The target was an SDR family NAD(P)-dependent oxidoreductase from Actinomycetospora.

Target sequence: MGELDGRVFLVVGGAGGTGRAIVDALVADGAGVEIVDEDDVAAREAARRHGGPLGRVSARPLEPDACADVVRRVVTTVVADRGLLDGVVTVDRDESETVAVLRAARAPLRASRRAAVVLVGDASDQASALARWLADDGVRVNSVGEGQDPADTAHAVRFLLSDAADRVTGARWPAADRTAAVPRHSGRVPG

Starting nanobody, numbered sequentially along the chain: QVQLQESGGGLVQAGGSLRLSCAVSGSTLSLYEIGWYRQAPGKQREFVASIDNDDNTYYRDSVKGRFTISRDNAKNTVYLQMNSLKPEDTAVYYCNASRLRGLSLSGLEDYWGQGTQVTVSS

Structure prediction before any mutation:
Amino acid sequence: MGELDGRVFLVVGGAGGTGRAIVDALVADGAGVEIVDEDDVAAREAARRHGGPLGRVSARPLEPDACADVVRRVVTTVVADRGLLDGVVTVDRDESETVAVLRAARAPLRASRRAAVVLVGDASDQASALARWLADDGVRVNSVGEGQDPADTAHAVRFLLSDAADRVTGARWPAADRTAAVPRHSGRVPG
Amino acid sequence: QVQLQESGGGLVQAGGSLRLSCAVSGSTLSLYEIGWYRQAPGKQREFVASIDNDDNTYYRDSVKGRFTISRDNAKNTVYLQMNSLKPEDTAVYYCNASRLRGLSLSGLEDYWGQGTQVTVSS
């Protein structure tokens, strides 16, 4: 199903684990994806997996603890190369990283017809605040709690970025944890 | 204290032009992303155009090719040139200056002007 044909997403933390599952799901729906991750090797492998230079996926390194100016330059380059930005996904990022990413991405996102943001991890308060801030821009912002299966999380993210979720903003979306009784934490765990 | 003052609104016939100005005081224009929004009666406020610190411009599809945003940092002012105006462009136009200061959501700065009425008659 090409639900996301012609859309361009930035996935921060897209190189491995849950981020990789998200990238795979978005590409399967016809999206272009830019991966930004501290693990440059893994990010380049992900781009190669999706057809390399001729594919829908590109990768850019993100230095650990990158400042807002570095993130801004990456977003600017993505927009210059692809002409647009229709959404952002952050995977298990802290507030400072999330703020830096969205500060840099707001301008292109508010120009998109269908912009959406998904914060993966324990980020429901951040998603609520950002949804209110971006409401006048028509940019939806939601969070997906950590599930046990990266594929379930990726499915939720794909749904929230799609037109099927066009009235959903400020929500905390379950990642298929049926009990939902105990919040879980996870981070990107390097090797 | 950051303040925004819009000017240049008015009554114009369809097909005409207006130039809106947004003068920023209390801070430096270049610290903010500046946007124009509009609100028609009974509707939600909607994005029209914005300009970032690198002079990249962004437009709502319905105004592309007709509206042009620009800025003059020496005058601390942002302009919206509106050409080929249509009755559907009738609204109160607001200037917005915003940024996320620092690395925390508590650093959100979001300032709005009082608005200027644009009325396009057929």
């Amino acid at each position: 199903m090409g639900e996301l044909d012609g859309r361009v997403f930035l996935v921060v933390g897209g190189a491995g684990g849950t981020g990789r599952a998200i990238v795979d799901a978005l590409v399967a729906d016809g999206a272009g994806v830019e991966i930004v991750d501290e693990d440059d090797v893994a990010a380049r492998e992900a781009a190669r997996r999706h057809g390399g230079p001729l594919g829908r996926v590109s990768a850019r390194p993100l230095e650990p603890d990158a400042c807002a100016d570095v993130v801004r330059r990456v977003v600017t380059t993505v927009v210059a190369d692809r002409g647009l930005l229709d959404g952002v996904v952050t995977v298990d990022r802290d507030e400072s990283e999330t703020v830096a990413v969205l500060r840099a991405a707001r301008a292109p996102l508010r120009a998109s017809r269908r912009a959406a943001v998904v914060l993966v991890g324990d980020a429901s308060d951040q998603a609520s605040a950002l949804a209110r801030w971006l409401a006048d821009d028509g940019v939806r912002v939601n969070s997906v709690g950590e599930g046990q299966d990266p594929a379930d999380t990726a499915h939720a993210v794909r749904f929230l970025l799609s037109d099927a979720a066009d009235r959903v903003t400020g929500a905390r979306w379950p990642a298929a944890d049926r009990t939902a009784a105990v919040p879980r934490h996870s981070g990107r765990v390097p090797g | 204290q950051v303040q925004l003052q819009e000017s240049g609104g008015g009554l114009v016939q369809a097909g005409g032009s207006l130039r809106l100005s947004c003068a920023v005081s209390g801070s430096t224009l270049s610290l903010y992303e500046i946007g124009w929004y509009r609100q028609a009666p009974g509707k939600q406020r909607e994005f029209v155009a914005s300009i970032d610190n690198d002079d990249n411009t962004y437009y709502r599809d319905s105004v592309k090719g007709r509206f042009t945003i620009s800025r003059d940092n020496a005058k601390n002012t942002v302009y919206l040139q509106m050409n080929s105006l249509k009755p559907e462009d009738t609204a109160v136009y607001y200037c917005n200056a915003s940024r996320l200061r620092g690395l925390s959501l508590s650093g959100l700065e979001d300032y709005w002007g009082q608005g200027t009425q644009v009325t396009v008659s057929s």

The structures and the direction of each change in binding came from computation, and none was checked by experiment.

## Positions 54 and 103

The first mutant combined D54→E in CDR2 with L103→T in CDR3, and predicted binding was essentially unchanged. Binder D54 had formed a salt bridge with target R72, which the longer glutamate only grazed. Threonine rested against target S96, as leucine had. The salt bridge thus appeared dispensable in this pairing, and the starting design remained the baseline.

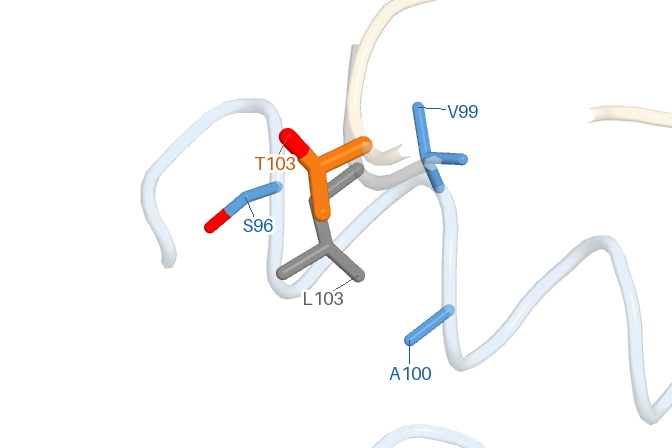
The L103→T swap beside target S96, V99 and A100, with the old side chain gray, the new one orange and target residues blue. Here and below, any dashes link polar atoms that lie close in one sampled model; the text follows the consensus of the predictions, so the two can differ.

## Position 103

With L103→S alone, the nanobody was predicted to bind about as tightly as the baseline. Serine preserved the contact with target S96, although the salt bridge between framework R45 and target D136 disappeared. This part of CDR3 seemed not to need a large hydrophobic side chain. The swap was not kept.

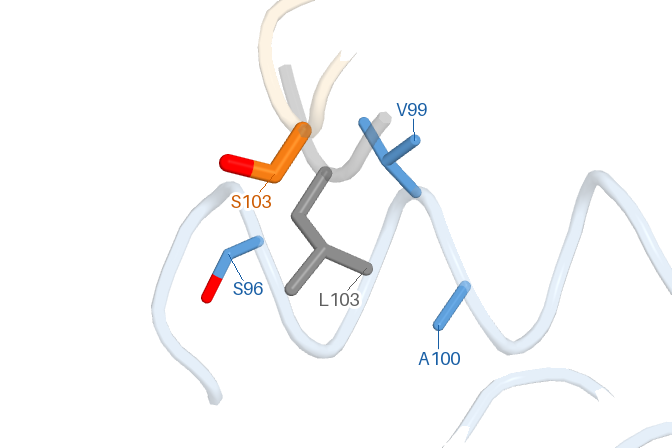
The L103→S swap beside target S96, V99 and A100.

## Positions 104 and 106

The CDR3 swaps S104→P and S106→K gave a poorer predicted binder and were discarded. Binder S104 had lightly touched target E95 and V99, while S106 had no consistent partner. The mutant could not be placed reliably on the target. Proline may have constrained the loop, or lysine may have been unwelcome near the target's arginines, but the effects could not be separated.

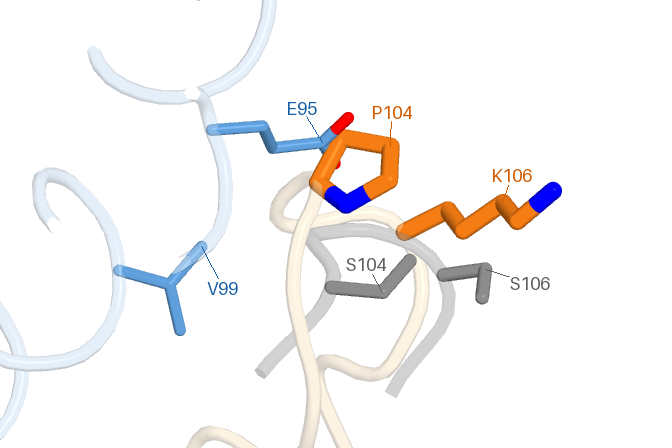
The S104→P and S106→K mutant laid onto the baseline pose, with target E95 and V99.

## Position 53

The CDR2 swap N53→Y left predicted binding much as it was. Asparagine had made no lasting contact, whereas tyrosine lay against target R72 and hydrogen-bonded to it. Aromatic rings often pair well with arginine, but these added contacts brought no evident benefit, and the baseline stood.

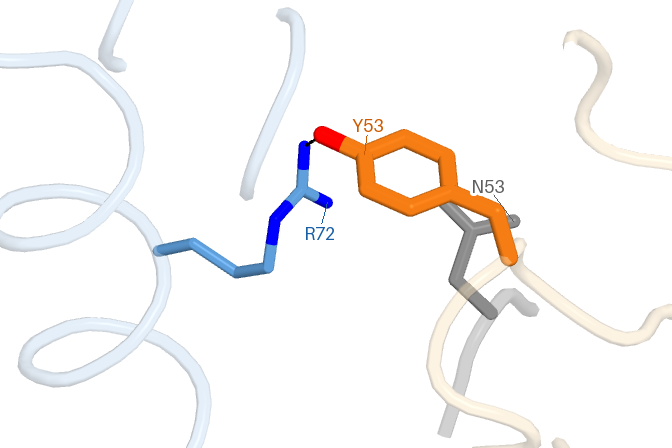
The N53→Y swap beside target R72.

## Positions 33 and 110

A mutant carrying E33→R in CDR1 and D110→A in CDR3 was predicted to bind far more weakly. Binder E33 had sat at the edge of target R106, A107 and R110, and binder D110 had brushed target W133. No dependable model of the new complex emerged. Removing two acids and adding an arginine plausibly created repulsion with this basic surface, though neither swap was tested alone. Both were dropped.

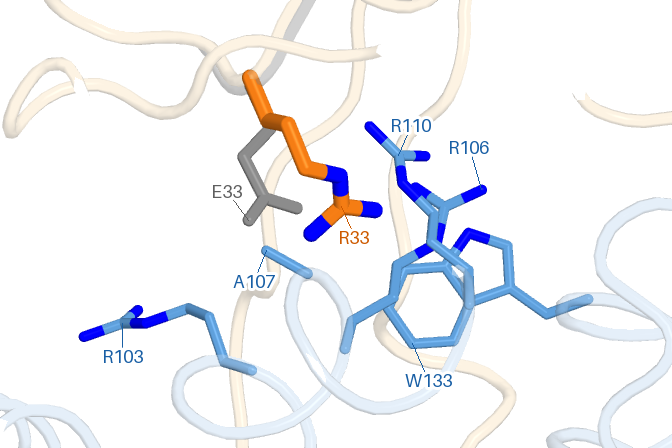
The E33→R swap near target R103, R106, A107, R110 and W133, with the mutant laid onto the baseline pose.

## Position 50

Predicted binding was weaker after S50→Q in CDR2, so serine was retained. It had hydrogen-bonded to target R110, and with glutamine the nanobody's position became uncertain. Glutamine can also form hydrogen bonds, which suggested that its greater length was the difficulty beside this arginine.

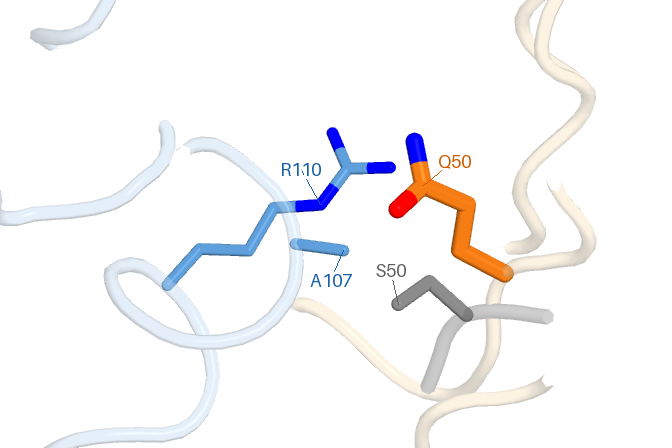
The S50→Q swap beside target A107 and R110.

## Position 52

The D52→W mutant, also in CDR2, was a poorer predicted binder and was set aside. The aspartate had made only glancing contact with target R72, and the mutant had no well-defined binding mode. Tryptophan may have been too bulky, or the lost negative charge may have mattered more than that faint contact implied.

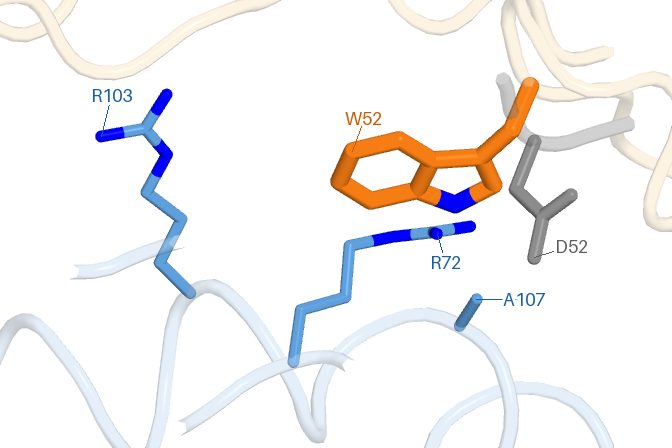
The D52→W swap near target R72, R103 and A107.

## Positions 35 and 108

Pairing G35→S in CDR1 with L108→S in CDR3 weakened predicted binding. Binder G35 had just reached target R110, and binder L108 had lain against target W133. The mutant's contacts could not be established with confidence. Serine might have crowded the arginine at the first site or removed useful hydrophobic cover from the tryptophan at the second. Neither swap was carried forward.

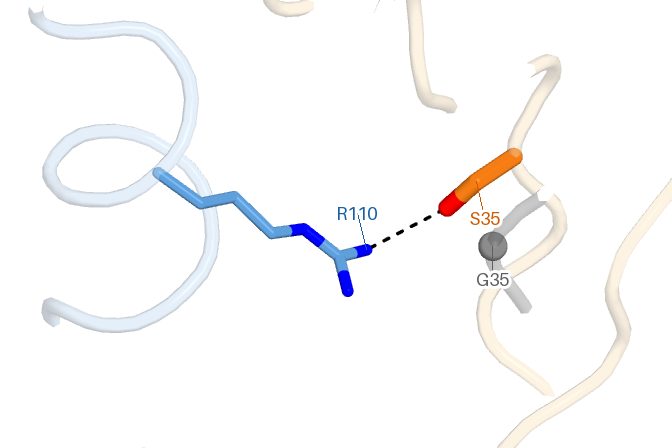
The G35→S swap beside target R110.

## Position 58

On its own, Y58→K in CDR2 produced a much poorer predicted binder and was rejected. The tyrosine had covered target A107 and P108, a small nonpolar patch on a helix, and the lysine mutant found no convincing placement. Lysine probably covered that patch poorly while also bringing positive charge close to target R110.

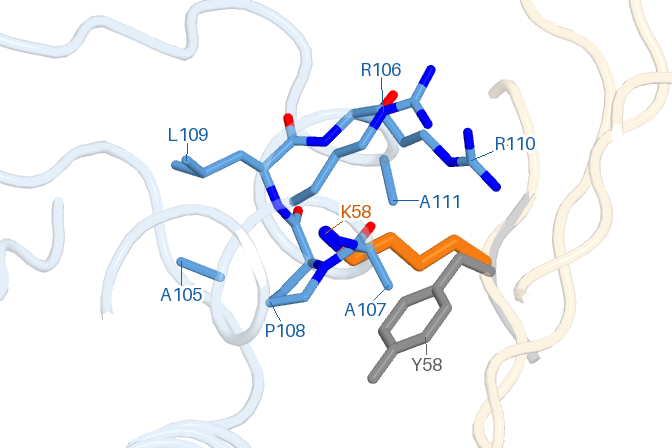
The Y58→K mutant laid onto the baseline pose, with target A105 through A111, including A107, P108 and R110.

## Positions 58 and 110

The combination of Y58→I and D110→W made little difference to predicted binding, and the baseline was unchanged. Isoleucine kept contact with target A107 but not P108. Tryptophan settled against target R132 and W133, where the aspartate had only skimmed W133. Elsewhere, binder R45 lay closer against target D136, while binder D54 lost its salt bridge to target R72 and binder L100 left target W133. A nonpolar residue seemed acceptable at position 58, although gains and losses may have cancelled.

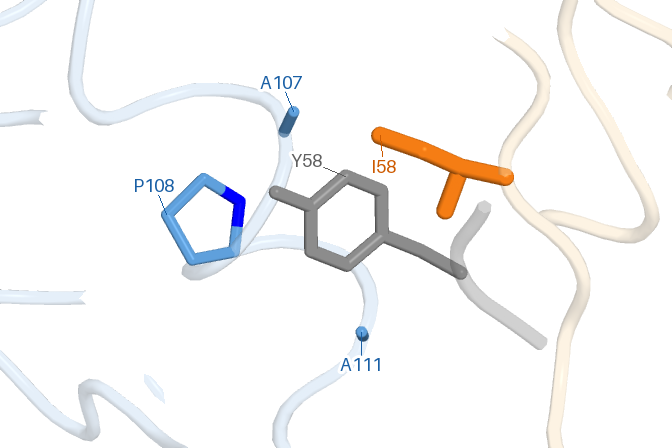
The Y58→I swap beside target A107, P108 and A111.

## Position 50 revisited

With S50→G, the nanobody was predicted to bind more tightly, and this mutant became the baseline. Glycine gave up the serine's hydrogen bond and scarcely contacted target R110. However, the backbone of binder I34 now hydrogen-bonded to that arginine, and framework R60 bonded to the arginine's backbone. Binder L100 lost contact with target W133. Together with the glutamine result, this suggested that room for target R110 was worth more than a direct bond from position 50.

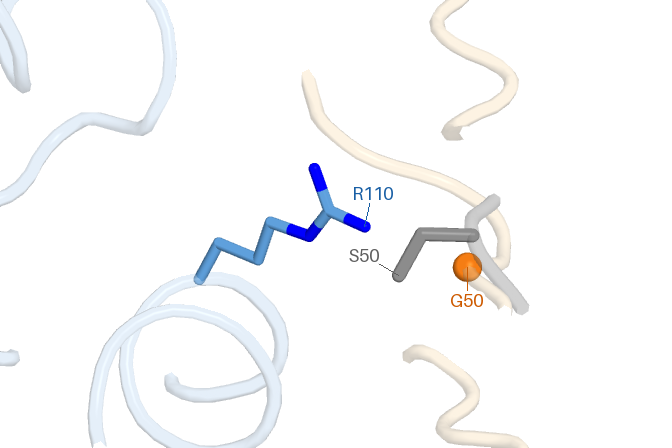
The S50→G swap beside target R110.

## Positions 50 and 58

Introducing G50→N and Y58→N made predicted binding weaker than that of the new baseline. Binder N50 remained marginal to target R110, and N58 no longer engaged target A107 or P108. Binder E33 gained a salt bridge to target R110, and L100 regained target W133. However, binder I34 and Y37 lost their hydrogen bonds to target R110, and framework F47 left target A111. Both crowding of the arginine and exposure of the nonpolar patch were plausible causes. Neither swap was kept.

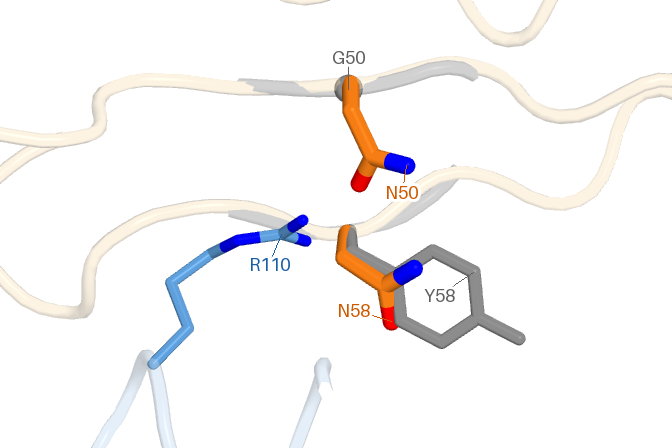
The Y58→N and G50→N swaps with target R110, the old binder laid onto the new pose.

## Positions 50 and 103

The mutant with G50→T and L103→F was predicted to bind more weakly, leaving the glycine baseline in place. Threonine touched target A107 and R110 and hydrogen-bonded to the latter, while phenylalanine reached target A100 as well as S96. Yet binder I34 and R60 lost their bonds to target R110, and R60 moved off target R113. This again fitted a preference for free space at position 50, although the phenylalanine could have contributed.

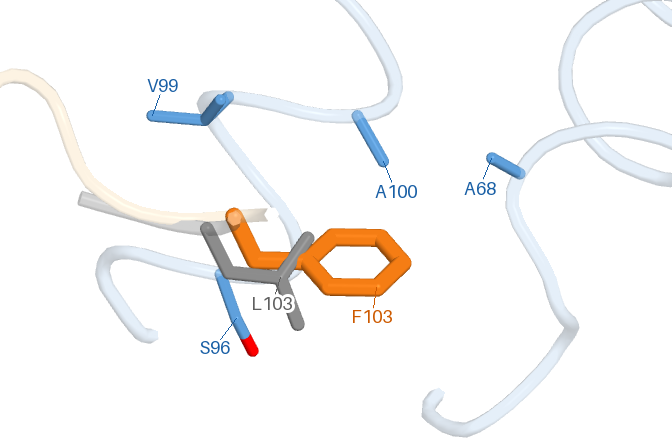
The L103→F swap near target A68, S96, V99 and A100.

## Positions 101 and 107

The CDR3 swaps R101→Y and G107→E yielded a far better predicted binder, which became the baseline. Neither original residue had held a stable contact. Tyrosine now lay against target A68 and hydrogen-bonded to target D69, and binder R99, Y101 and E107 all made backbone hydrogen bonds with target R103. Binder E33 also gained a salt bridge to target R110 and contact with target A107. Among the losses were the bond from binder I34 to target R110 and the contact of binder L100 with target V99. The pair probably anchored the loop around target R103 and better complemented the surface's positive charge, but the share of each swap was unknown.

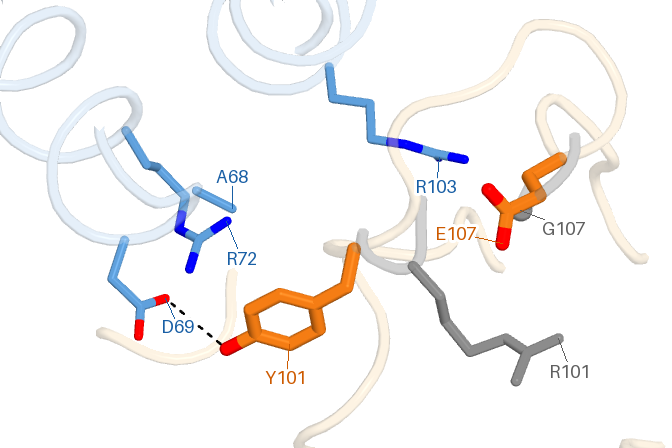
The R101→Y and G107→E swaps near target A68, D69, R72 and R103, with the old binder laid onto the new pose.

## Positions 53 and 98

Predicted binding was stronger with N53→G in CDR2 and S98→Y in CDR3, and both were retained. Glycine gave up a faint contact with target R72. At position 98, the serine's hydrogen bond to target R106 was replaced by a ring lying against target R106 and W133. Binder R60 gained a bond to the backbone of target D137 and binder L108 reached target A129, while binder Y101 and L108 lost backbone bonds to target R103 and W133, respectively. The aromatic packing offered a plausible explanation, though it was not tested apart from the glycine swap.

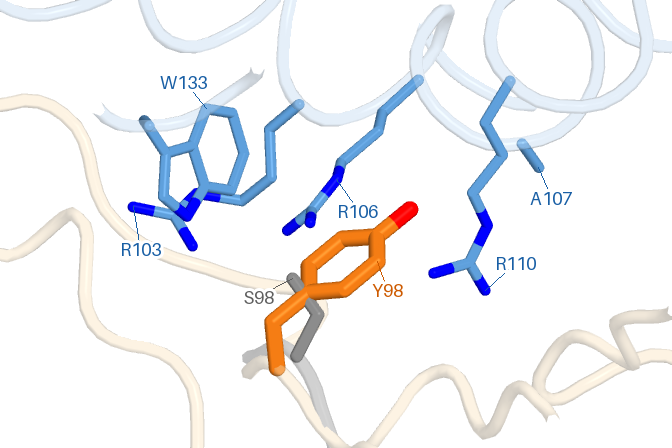
The S98→Y swap near target R103, R106, A107, R110 and W133.

## The resulting design and the target's preferences

The best design carried S50→G, N53→G, S98→Y, R101→Y and G107→E. It was predicted to bind far more tightly than the starting nanobody, with a confidently modelled interface.

Final sequence: QVQLQESGGGLVQAGGSLRLSCAVSGSTLSLYEIGWYRQAPGKQREFVAGIDGDDNTYYRDSVKGRFTISRDNAKNTVYLQMNSLKPEDTAVYYCNAYRLYGLSLSELEDYWGQGTQVTVSS

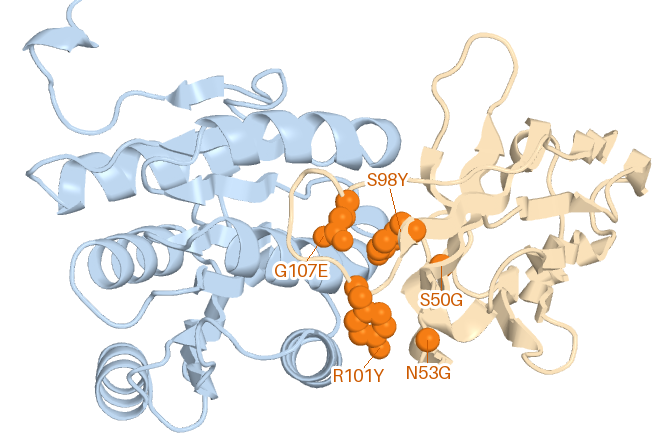
The final complex, with the target pale blue, the binder pale orange and side chains that differ from the start as orange spheres.

The predictions favored a binder that accommodated the arginines on this largely helical surface. Target R110 was held by binder E33, Y37, F47, R60 and N96, with glycine preferred at position 50. Target R103 bonded to the CDR3 backbone at R99, G102 and E107, and target R106 met binder Y37, Y98 and D110. Salt bridges from binder D54 to target R72 and from binder R45 to target D136 completed the charged contacts, though each was lost in some mutant without evident cost.

The nonpolar patches were best served, in these models, by aromatic or aliphatic side chains: binder Y58 over target A107 and P108, Y101 at target A68, L105 near target A129, and Y98 and L108 against target W133. Position 103 tolerated small polar residues, and extra contacts from position 53 brought no predicted gain.

The predictions argued against larger side chains at position 50, tryptophan at 52 and lysine at 58. Less certainly, because the swaps came in pairs, they disfavored positive charge at 33 or 106, proline at 104, serine at 35 or 108, asparagine at 58 and alanine at 110.